Client: My target is an Rrf2 family protein from Clostridia, and my binder is a nanobody.

Target sequence: MQLNVTTDYAIRTVLYLGQCKKLASATEISNEMKIPRGYLEKVLSKLKKAEYISSDLGVRGGYRLNMTLEEITLGDVIRLMENATKINRCLEEDMFCNRKAVDYCAVRRYYEKVQKKLENHFFTISLKEILELEGDRRCEG

Starting nanobody: QLQLVESGGGLVQAGGSMRLSCAASRNTADLTVGWHRQAPGKQRELVAKIYLDSIHYADSVKGRFTISRDNTKNTVYLQMNSLKVEDTAVYYCAAVNFDAAERYWGQGTQVTVSS

Predicted starting complex, target first:
Amino acid sequence: MQLNVTTDYAIRTVLYLGQCKKLASATEISNEMKIPRGYLEKVLSKLKKAEYISSDLGVRGGYRLNMTLEEITLGDVIRLMENATKINRCLEEDMFCNRKAVDYCAVRRYYEKVQKKLENHFFTISLKEILELEGDRRCEG
Amino acid sequence: QLQLVESGGGLVQAGGSMRLSCAASRNTADLTVGWHRQAPGKQRELVAKIYLDSIHYADSVKGRFTISRDNTKNTVYLQMNSLKVEDTAVYYCAAVNFDAAERYWGQGTQVTVSS
Repeated sequence: MQLNVTTDYAIRTVLYLGQCKKLASATEISNEMKIPRGYLEKVLSKLKKAEYISSDLGVRGGYRLNMTLEEITLGDVIRLMENATKINRCLEEDMFCNRKAVDYCAVRRYYEKVQKKLENHFFTISLKEILELEGDRRCEG
Repeated sequence: QLQLVESGGGLVQAGGSMRLSCAASRNTADLTVGWHRQAPGKQRELVAKIYLDSIHYADSVKGRFTISRDNTKNTVYLQMNSLKVEDTAVYYCAAVNFDAAERYWGQGTQVTVSS
């Protein structure tokens, strides 16, 4: 499983805004975090609509976080940017399985356990905690 | 559209307990639901949030507050124990619909902790 590139760009954007603690233009974010403008505009739109960020107008206009990196979990950003977060098709809401084995498939039961562990890790750990645990004091930025 | 209605606020003495409820107009099982608070003259801050079985607390409330949900009643609860004067704030319920990239807010309920 590989996260969409827009999810990676969204994580970079949130980290940049949280670490720099200042207003930043889309051009600044694009240049500093190596995010193509087309993708960045989509990322900023989703983050703003969910109120993770705000924009200010004027000569020194730009974007800022509405909350701290301690308040944003990794999962908040992933779920916002991803259409689906299940590791396998049979875990989706409709429980699709072309073998029709959802109720007794041992592999599905194991996938469900792994899925719960992934969700717990994603939605419990804050972006601040990740930076502290892994020692990355700069997301170049 | 989602309507959120908070209840359970009021006046309580320091060291006391209180439970807030957030009733939703429809099922929120796939949403992140949480509590924020805003004290006079301060910015609104996260208190706790829950998505599926995953829970995140602000450091200032860990060990004192417990968030839970009852999906059969479309209700999320905040149990607040060992209350302090600094917990005085308007408490807001919020939900995030990730698919629409939208956030919904209740009208808030006042919690006042007296010494």

What is the site like?

Consultant: It spans helices and loops, mixing charged side chains, such as the target's Asp76 and Arg79, with nonpolar ones, such as its Leu80 and Phe123. Numbering runs sequentially along each chain, not by an antibody scheme. All structures and effects here come from comparing predicted interfaces, not from measurement.

Client: What does Ile55→Pro do in the nanobody's CDR2?

Consultant: Ile55 only grazes target Thr124. The change is a predicted gain, and this mutant becomes the parent sequence. Proline brushes target Phe123 and Thr124, while binder Asp30 picks up a salt bridge to target Arg79. With so little direct contact, proline may act by restricting the backbone.

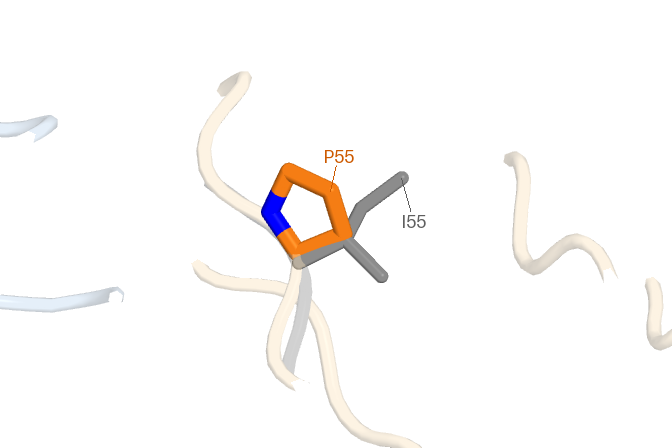
Ile55→Pro, with the old side chain gray and the new one orange; target residues, blue in close-ups, are too distant to be drawn here. The close-ups each come from a single predicted structure, whose polar contacts are dashed; the text follows the consensus of the predictions, so the two can differ.

Client: What about Thr32→Lys, Ala101→Ser and Arg103→Trp together?

Consultant: Thr32, in CDR1, hardly reaches target Asp76. In CDR3, Ala101 rests against target Lys46 and Lys49, Arg103 against target Ala50 and Glu51, and both hydrogen-bond to that alanine's backbone. The predicted loss is large, so the parent sequence stays. The mutant cannot be placed reliably on the target, leaving no contacts to show which change is responsible.

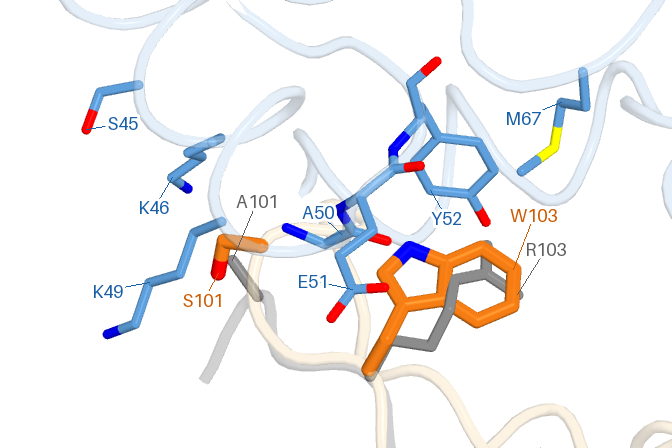
Arg103→Trp and Ala101→Ser, laid onto the parent's pose, near target Lys46, Lys49, Ala50 and Glu51.

Client: And Ser54→Ala with Phe98→Tyr?

Consultant: Ser54 hydrogen-bonds to target Asn120, and Phe98 lies against target Asp76, Arg79 and Leu80. This pair comes out ahead in the prediction, and both are kept. Ala54 packs against target Phe123, while Tyr98 retains the ring's contacts and adds a hydrogen bond to target Asp76. Either the nonpolar contact or the new hydroxyl could account for the gain.

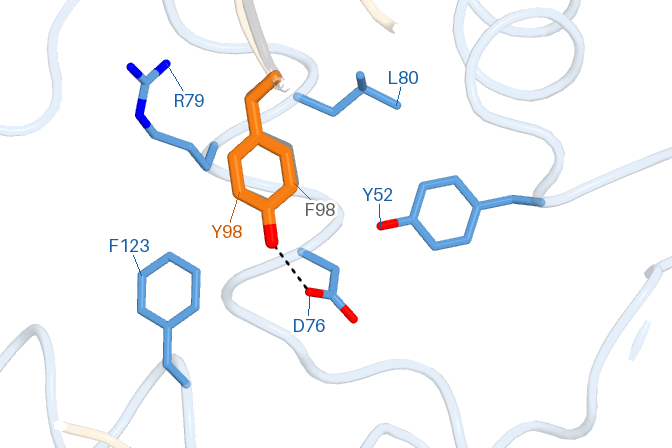
Phe98→Tyr among target Tyr52, Asp76, Arg79, Leu80 and Phe123.

Client: How do Asp30→Gly, Thr32→Ser and His56→Leu fare?

Consultant: Asp30 pairs with target Arg79 but also sits near the like-charged target Glu93, and Thr32 skims target Asp76. His56 hydrogen-bonds to the target backbone at Glu70 and Thr124 and touches its Thr73 and Ser126. The combination is expected to help and joins the parent sequence. Gly30 and Ser32 make no lasting contact, while Leu56 settles against target Thr73, Thr124 and Ile125. Nonpolar packing or relief of charge repulsion may contribute, but their effects cannot be separated.

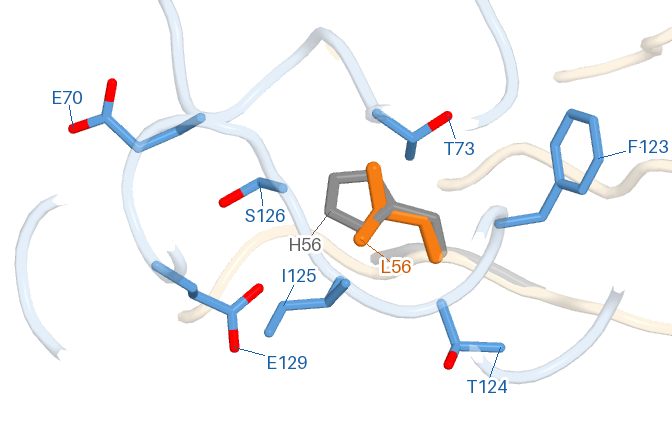
His56→Leu beside target Glu70, Thr73, Thr124, Ile125 and Ser126.

Client: What happens with Asp53→His?

Consultant: Asp53 forms a salt bridge with target Lys116. The prediction is essentially unchanged, so aspartate stays. Histidine only brushes target Lys116 and Asn120, and binder Asp59 now lies near the like-charged target Glu70. The salt bridge seems to add little.

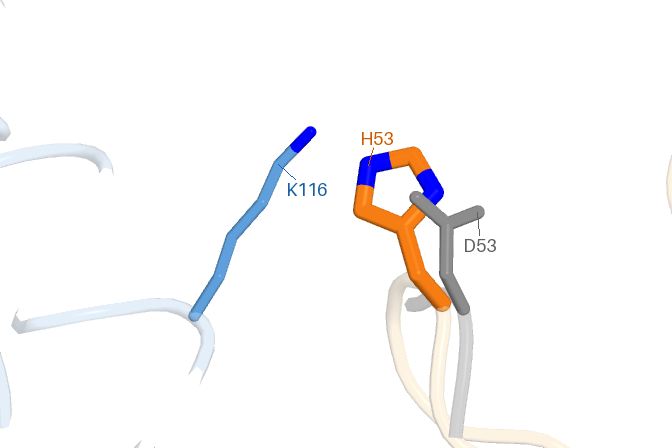
Asp53→His next to target Lys116.

Client: And Asp53→Gln?

Consultant: This replaces the same partner of target Lys116. The mutant comes out about level and is not carried forward. Glutamine makes the same faint contacts as histidine, and binder Asp59 again approaches target Glu70. Water may compete with the original charge pair, limiting its value.

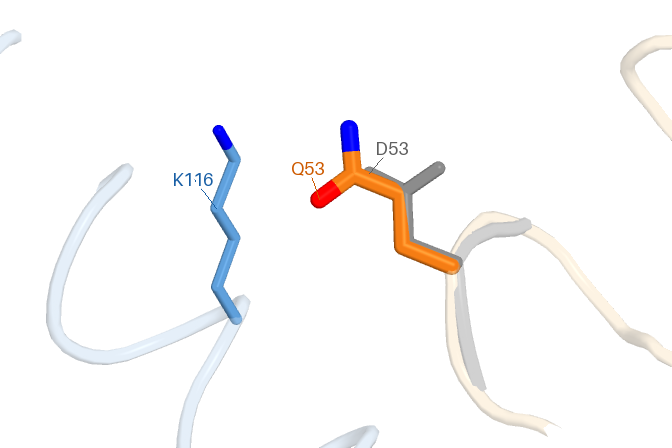
Asp53→Gln next to target Lys116.

Client: What of Ala101→Leu with Arg103→Leu?

Consultant: Both original residues hydrogen-bond to the backbone of target Ala50, with Ala101 touching target Lys49 and Arg103 touching target Glu51. These changes are expected to hurt and are dropped. Leu101 reaches target Lys46, Lys49, Ala50 and Leu80, and Leu103 still meets target Glu51, but both hydrogen bonds disappear. Binder Ala100 and Glu102 also lose their contacts with target Lys49, and binder Trp105 loses its hydrogen bond to target Glu51. Extra packing apparently cannot replace this polar network.

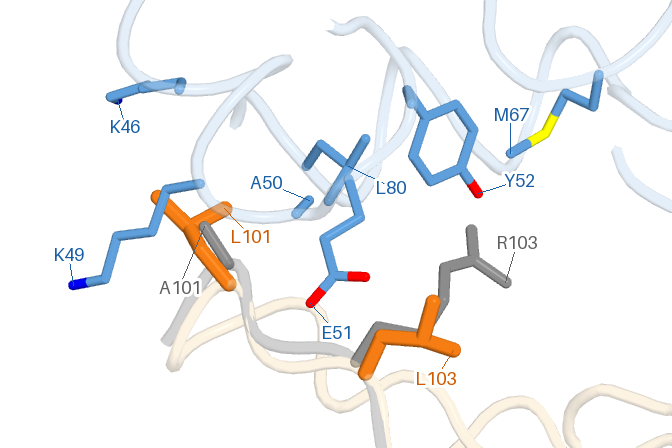
Ala101→Leu and Arg103→Leu near target Lys46, Lys49, Ala50, Glu51 and Leu80.

Client: How about Asp99→Gln?

Consultant: Asp99 makes a salt bridge with target Arg79. Neither gain nor loss is predicted, and the parent sequence stands. Glutamine finds no stable partner, so this charge pair also looks dispensable.

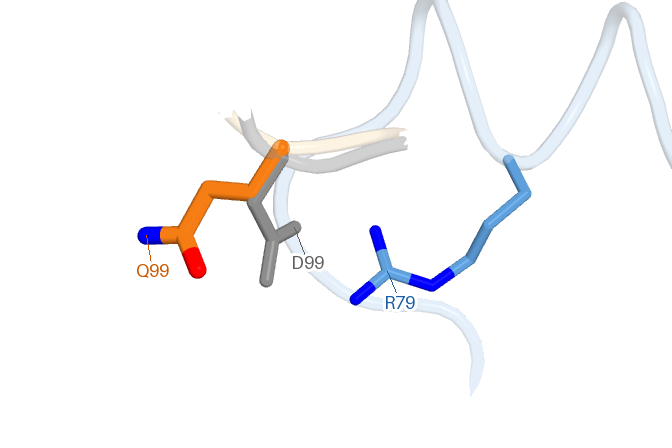
Asp99→Gln beside target Arg79.

Client: What do Ala54→Ile, Leu56→Val and Arg103→Gln do?

Consultant: Ala54 touches target Phe123, and Leu56 covers target Thr73, Thr124 and Ile125. Arg103 engages target Ala50 and Glu51. This mutant comes out far behind in the prediction and is set aside. The nanobody sits differently, with Ile54 on target Leu133, Val56 on target Glu132 and Gln103 lacking a consistent contact. Altering CDR2 and CDR3 together may spoil the original fit, though no single change can be blamed.

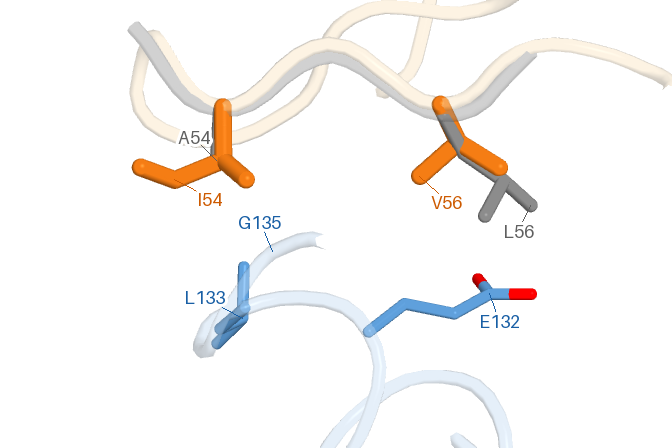
Leu56→Val and Ala54→Ile, with the parent laid onto the mutant's pose, near target Glu132, Leu133 and Gly135.

Client: What about Asp53→Tyr?

Consultant: The starting contact is again the salt bridge to target Lys116. The prediction hardly moves, and aspartate remains. Tyrosine leans against that lysine instead, which suggests the position tolerates quite different side chains.

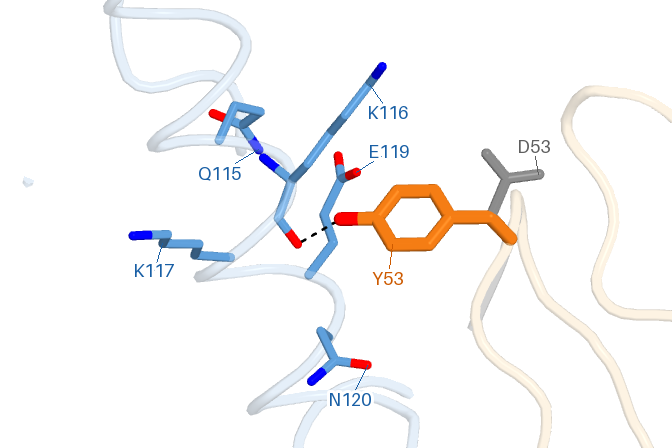
Asp53→Tyr near target Gln115, Lys116, Lys117, Glu119 and Asn120.

Client: And the nanobody's Lys49→Trp, with Ala54→Thr and Tyr98→Asp?

Consultant: Binder Lys49 forms a salt bridge with target Asp76 and hydrogen-bonds to the backbone of target Glu71. Ala54 meets target Phe123, while Tyr98 bonds to target Asp76 and lies against its Arg79, Leu80 and Phe123. The result is a large predicted loss, and nothing is kept. No dependable arrangement emerges, so the reason is conjecture: removing a positive charge and swapping a ring for an acid could both be unfavorable near target Asp76.

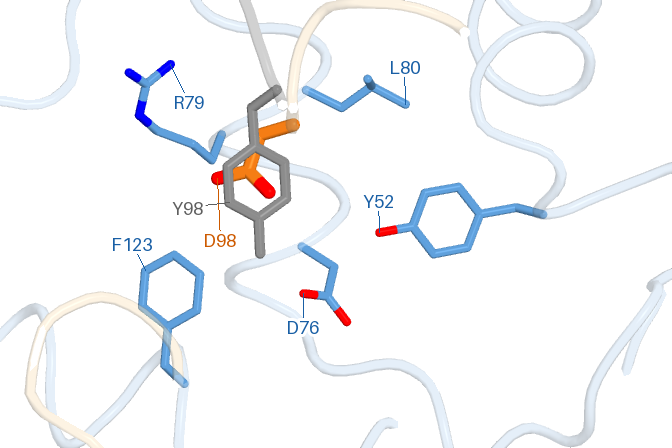
Tyr98→Asp, laid onto the parent's pose, among target Asp76, Arg79, Leu80 and Phe123.

Client: How does Leu56→Phe compare?

Consultant: Leu56 sits against target Thr73, Thr124 and Ile125. The two are roughly tied in the prediction, so leucine stays. Phenylalanine keeps both threonine contacts and trades target Ile125 for Ser126. Either large nonpolar side chain appears to suit this surface.

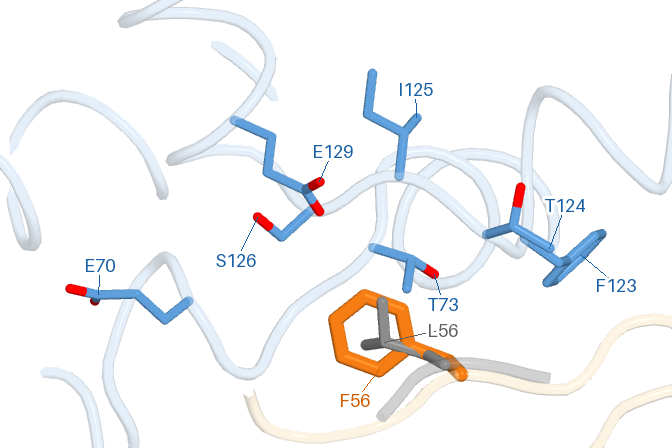
Leu56→Phe beside target Thr73, Thr124, Ile125 and Ser126.

Client: What follows from the nanobody's Lys49→Thr with Ala101→Gly?

Consultant: Binder Lys49 holds target Glu71 and Asp76. Ala101 touches the target's own Lys49 and shares a backbone hydrogen bond with its Ala50. The pair is expected to hurt badly, leaving the parent sequence in place. The modelled placement is too uncertain to read. Threonine lacks lysine's reach and charge, and glycine may loosen CDR3, so either could be at fault.

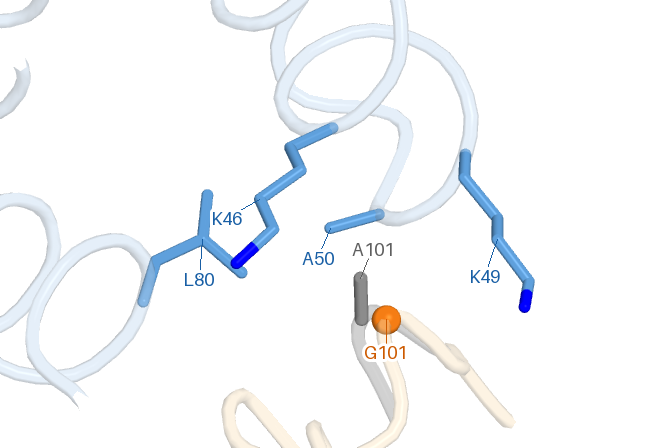
Ala101→Gly, laid onto the parent's pose, near target Lys46, Lys49, Ala50 and Leu80.

Client: And Leu52→Ile, Ala54→Val and Ala100→Gly?

Consultant: Leu52 contacts target Glu119, Ala54 contacts target Phe123, and Ala100's backbone hydrogen-bonds to target Lys49. This is a predicted loss, so none is adopted. The replacements preserve those contacts and Val54 adds target Asn120, but binder Leu56 slips off target Ile125 and binder Glu102 off target Lys49. Branching near the backbone or glycine's flexibility might shift the neighboring residues.

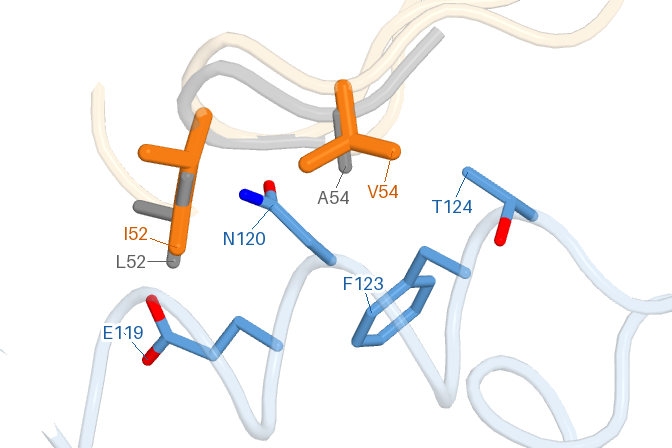
Ala54→Val and Leu52→Ile near target Glu119, Asn120, Phe123 and Thr124.

Client: What about Tyr51→Leu with Leu56→Phe?

Consultant: Tyr51 hydrogen-bonds to target Arg79 and rests against it and target Phe123, while Leu56 covers target Thr73, Thr124 and Ile125. The mutant comes out behind in the prediction and is not retained. Leu51 keeps only target Phe123, and Phe56 meets target Thr73, Thr124 and Ser126. Since Leu56→Phe alone is neutral, losing tyrosine's hold on target Arg79 is the likelier cause.

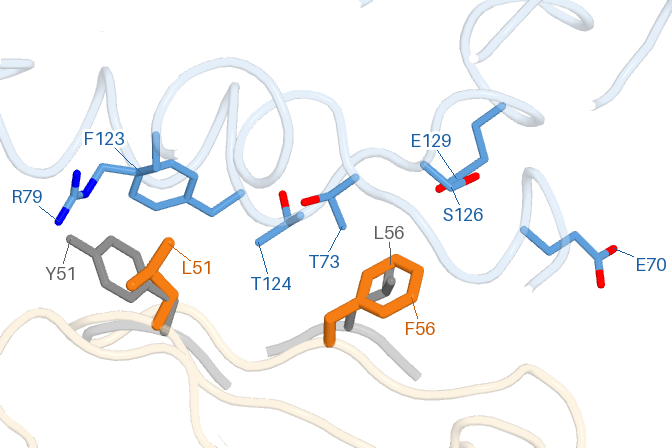
Leu56→Phe and Tyr51→Leu near target Thr73, Arg79, Phe123, Thr124 and Ser126.

Client: Which design ranks highest overall?

Consultant: The one carrying Asp30→Gly, Thr32→Ser, Ser54→Ala, Ile55→Pro, His56→Leu and Phe98→Tyr. It comes out far ahead of the start in the prediction, with a confidently modelled interface.

Its sequence: QLQLVESGGGLVQAGGSMRLSCAASRNTAGLSVGWHRQAPGKQRELVAKIYLDAPLYADSVKGRFTISRDNTKNTVYLQMNSLKVEDTAVYYCAAVNYDAAERYWGQGTQVTVSS

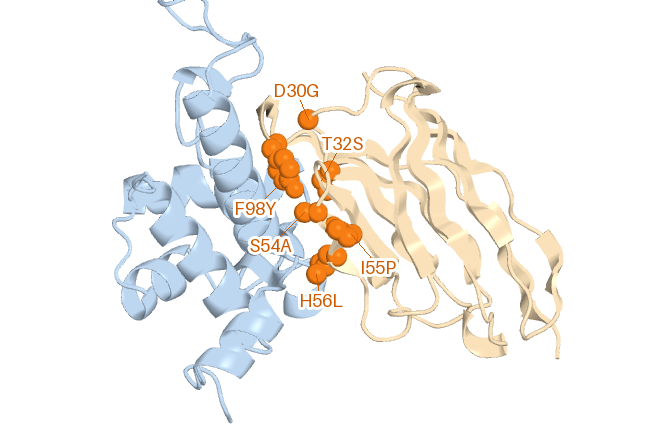
The whole final complex, with the target pale blue, the nanobody pale orange and side chains that differ from the start as orange spheres.

Client: So what does this target want from a binder?

Consultant: The predictions favor rings that can also hydrogen-bond, binder Tyr51 and Tyr98, over the target's Asp76, Arg79, Leu80 and Phe123, with binder Lys49 supplying a positive charge beside that aspartate. In the binder's CDR2, they favor a small alanine at 54, proline at 55, and leucine or phenylalanine at 56. They also favor keeping the hydrogen bonds from binder Ala100, Ala101, Arg103 and Trp105 to the target stretch from Lys49 to Glu51. The charges at binder positions 53 and 99 each appear optional.

They disfavor leucine at binder position 51, along with combinations that replace binder Lys49, put a branched residue at 54 or an acid at 98, or disturb 101 and 103. Most of these preferences rest on grouped changes, so they are firmer for the combinations than for any one residue.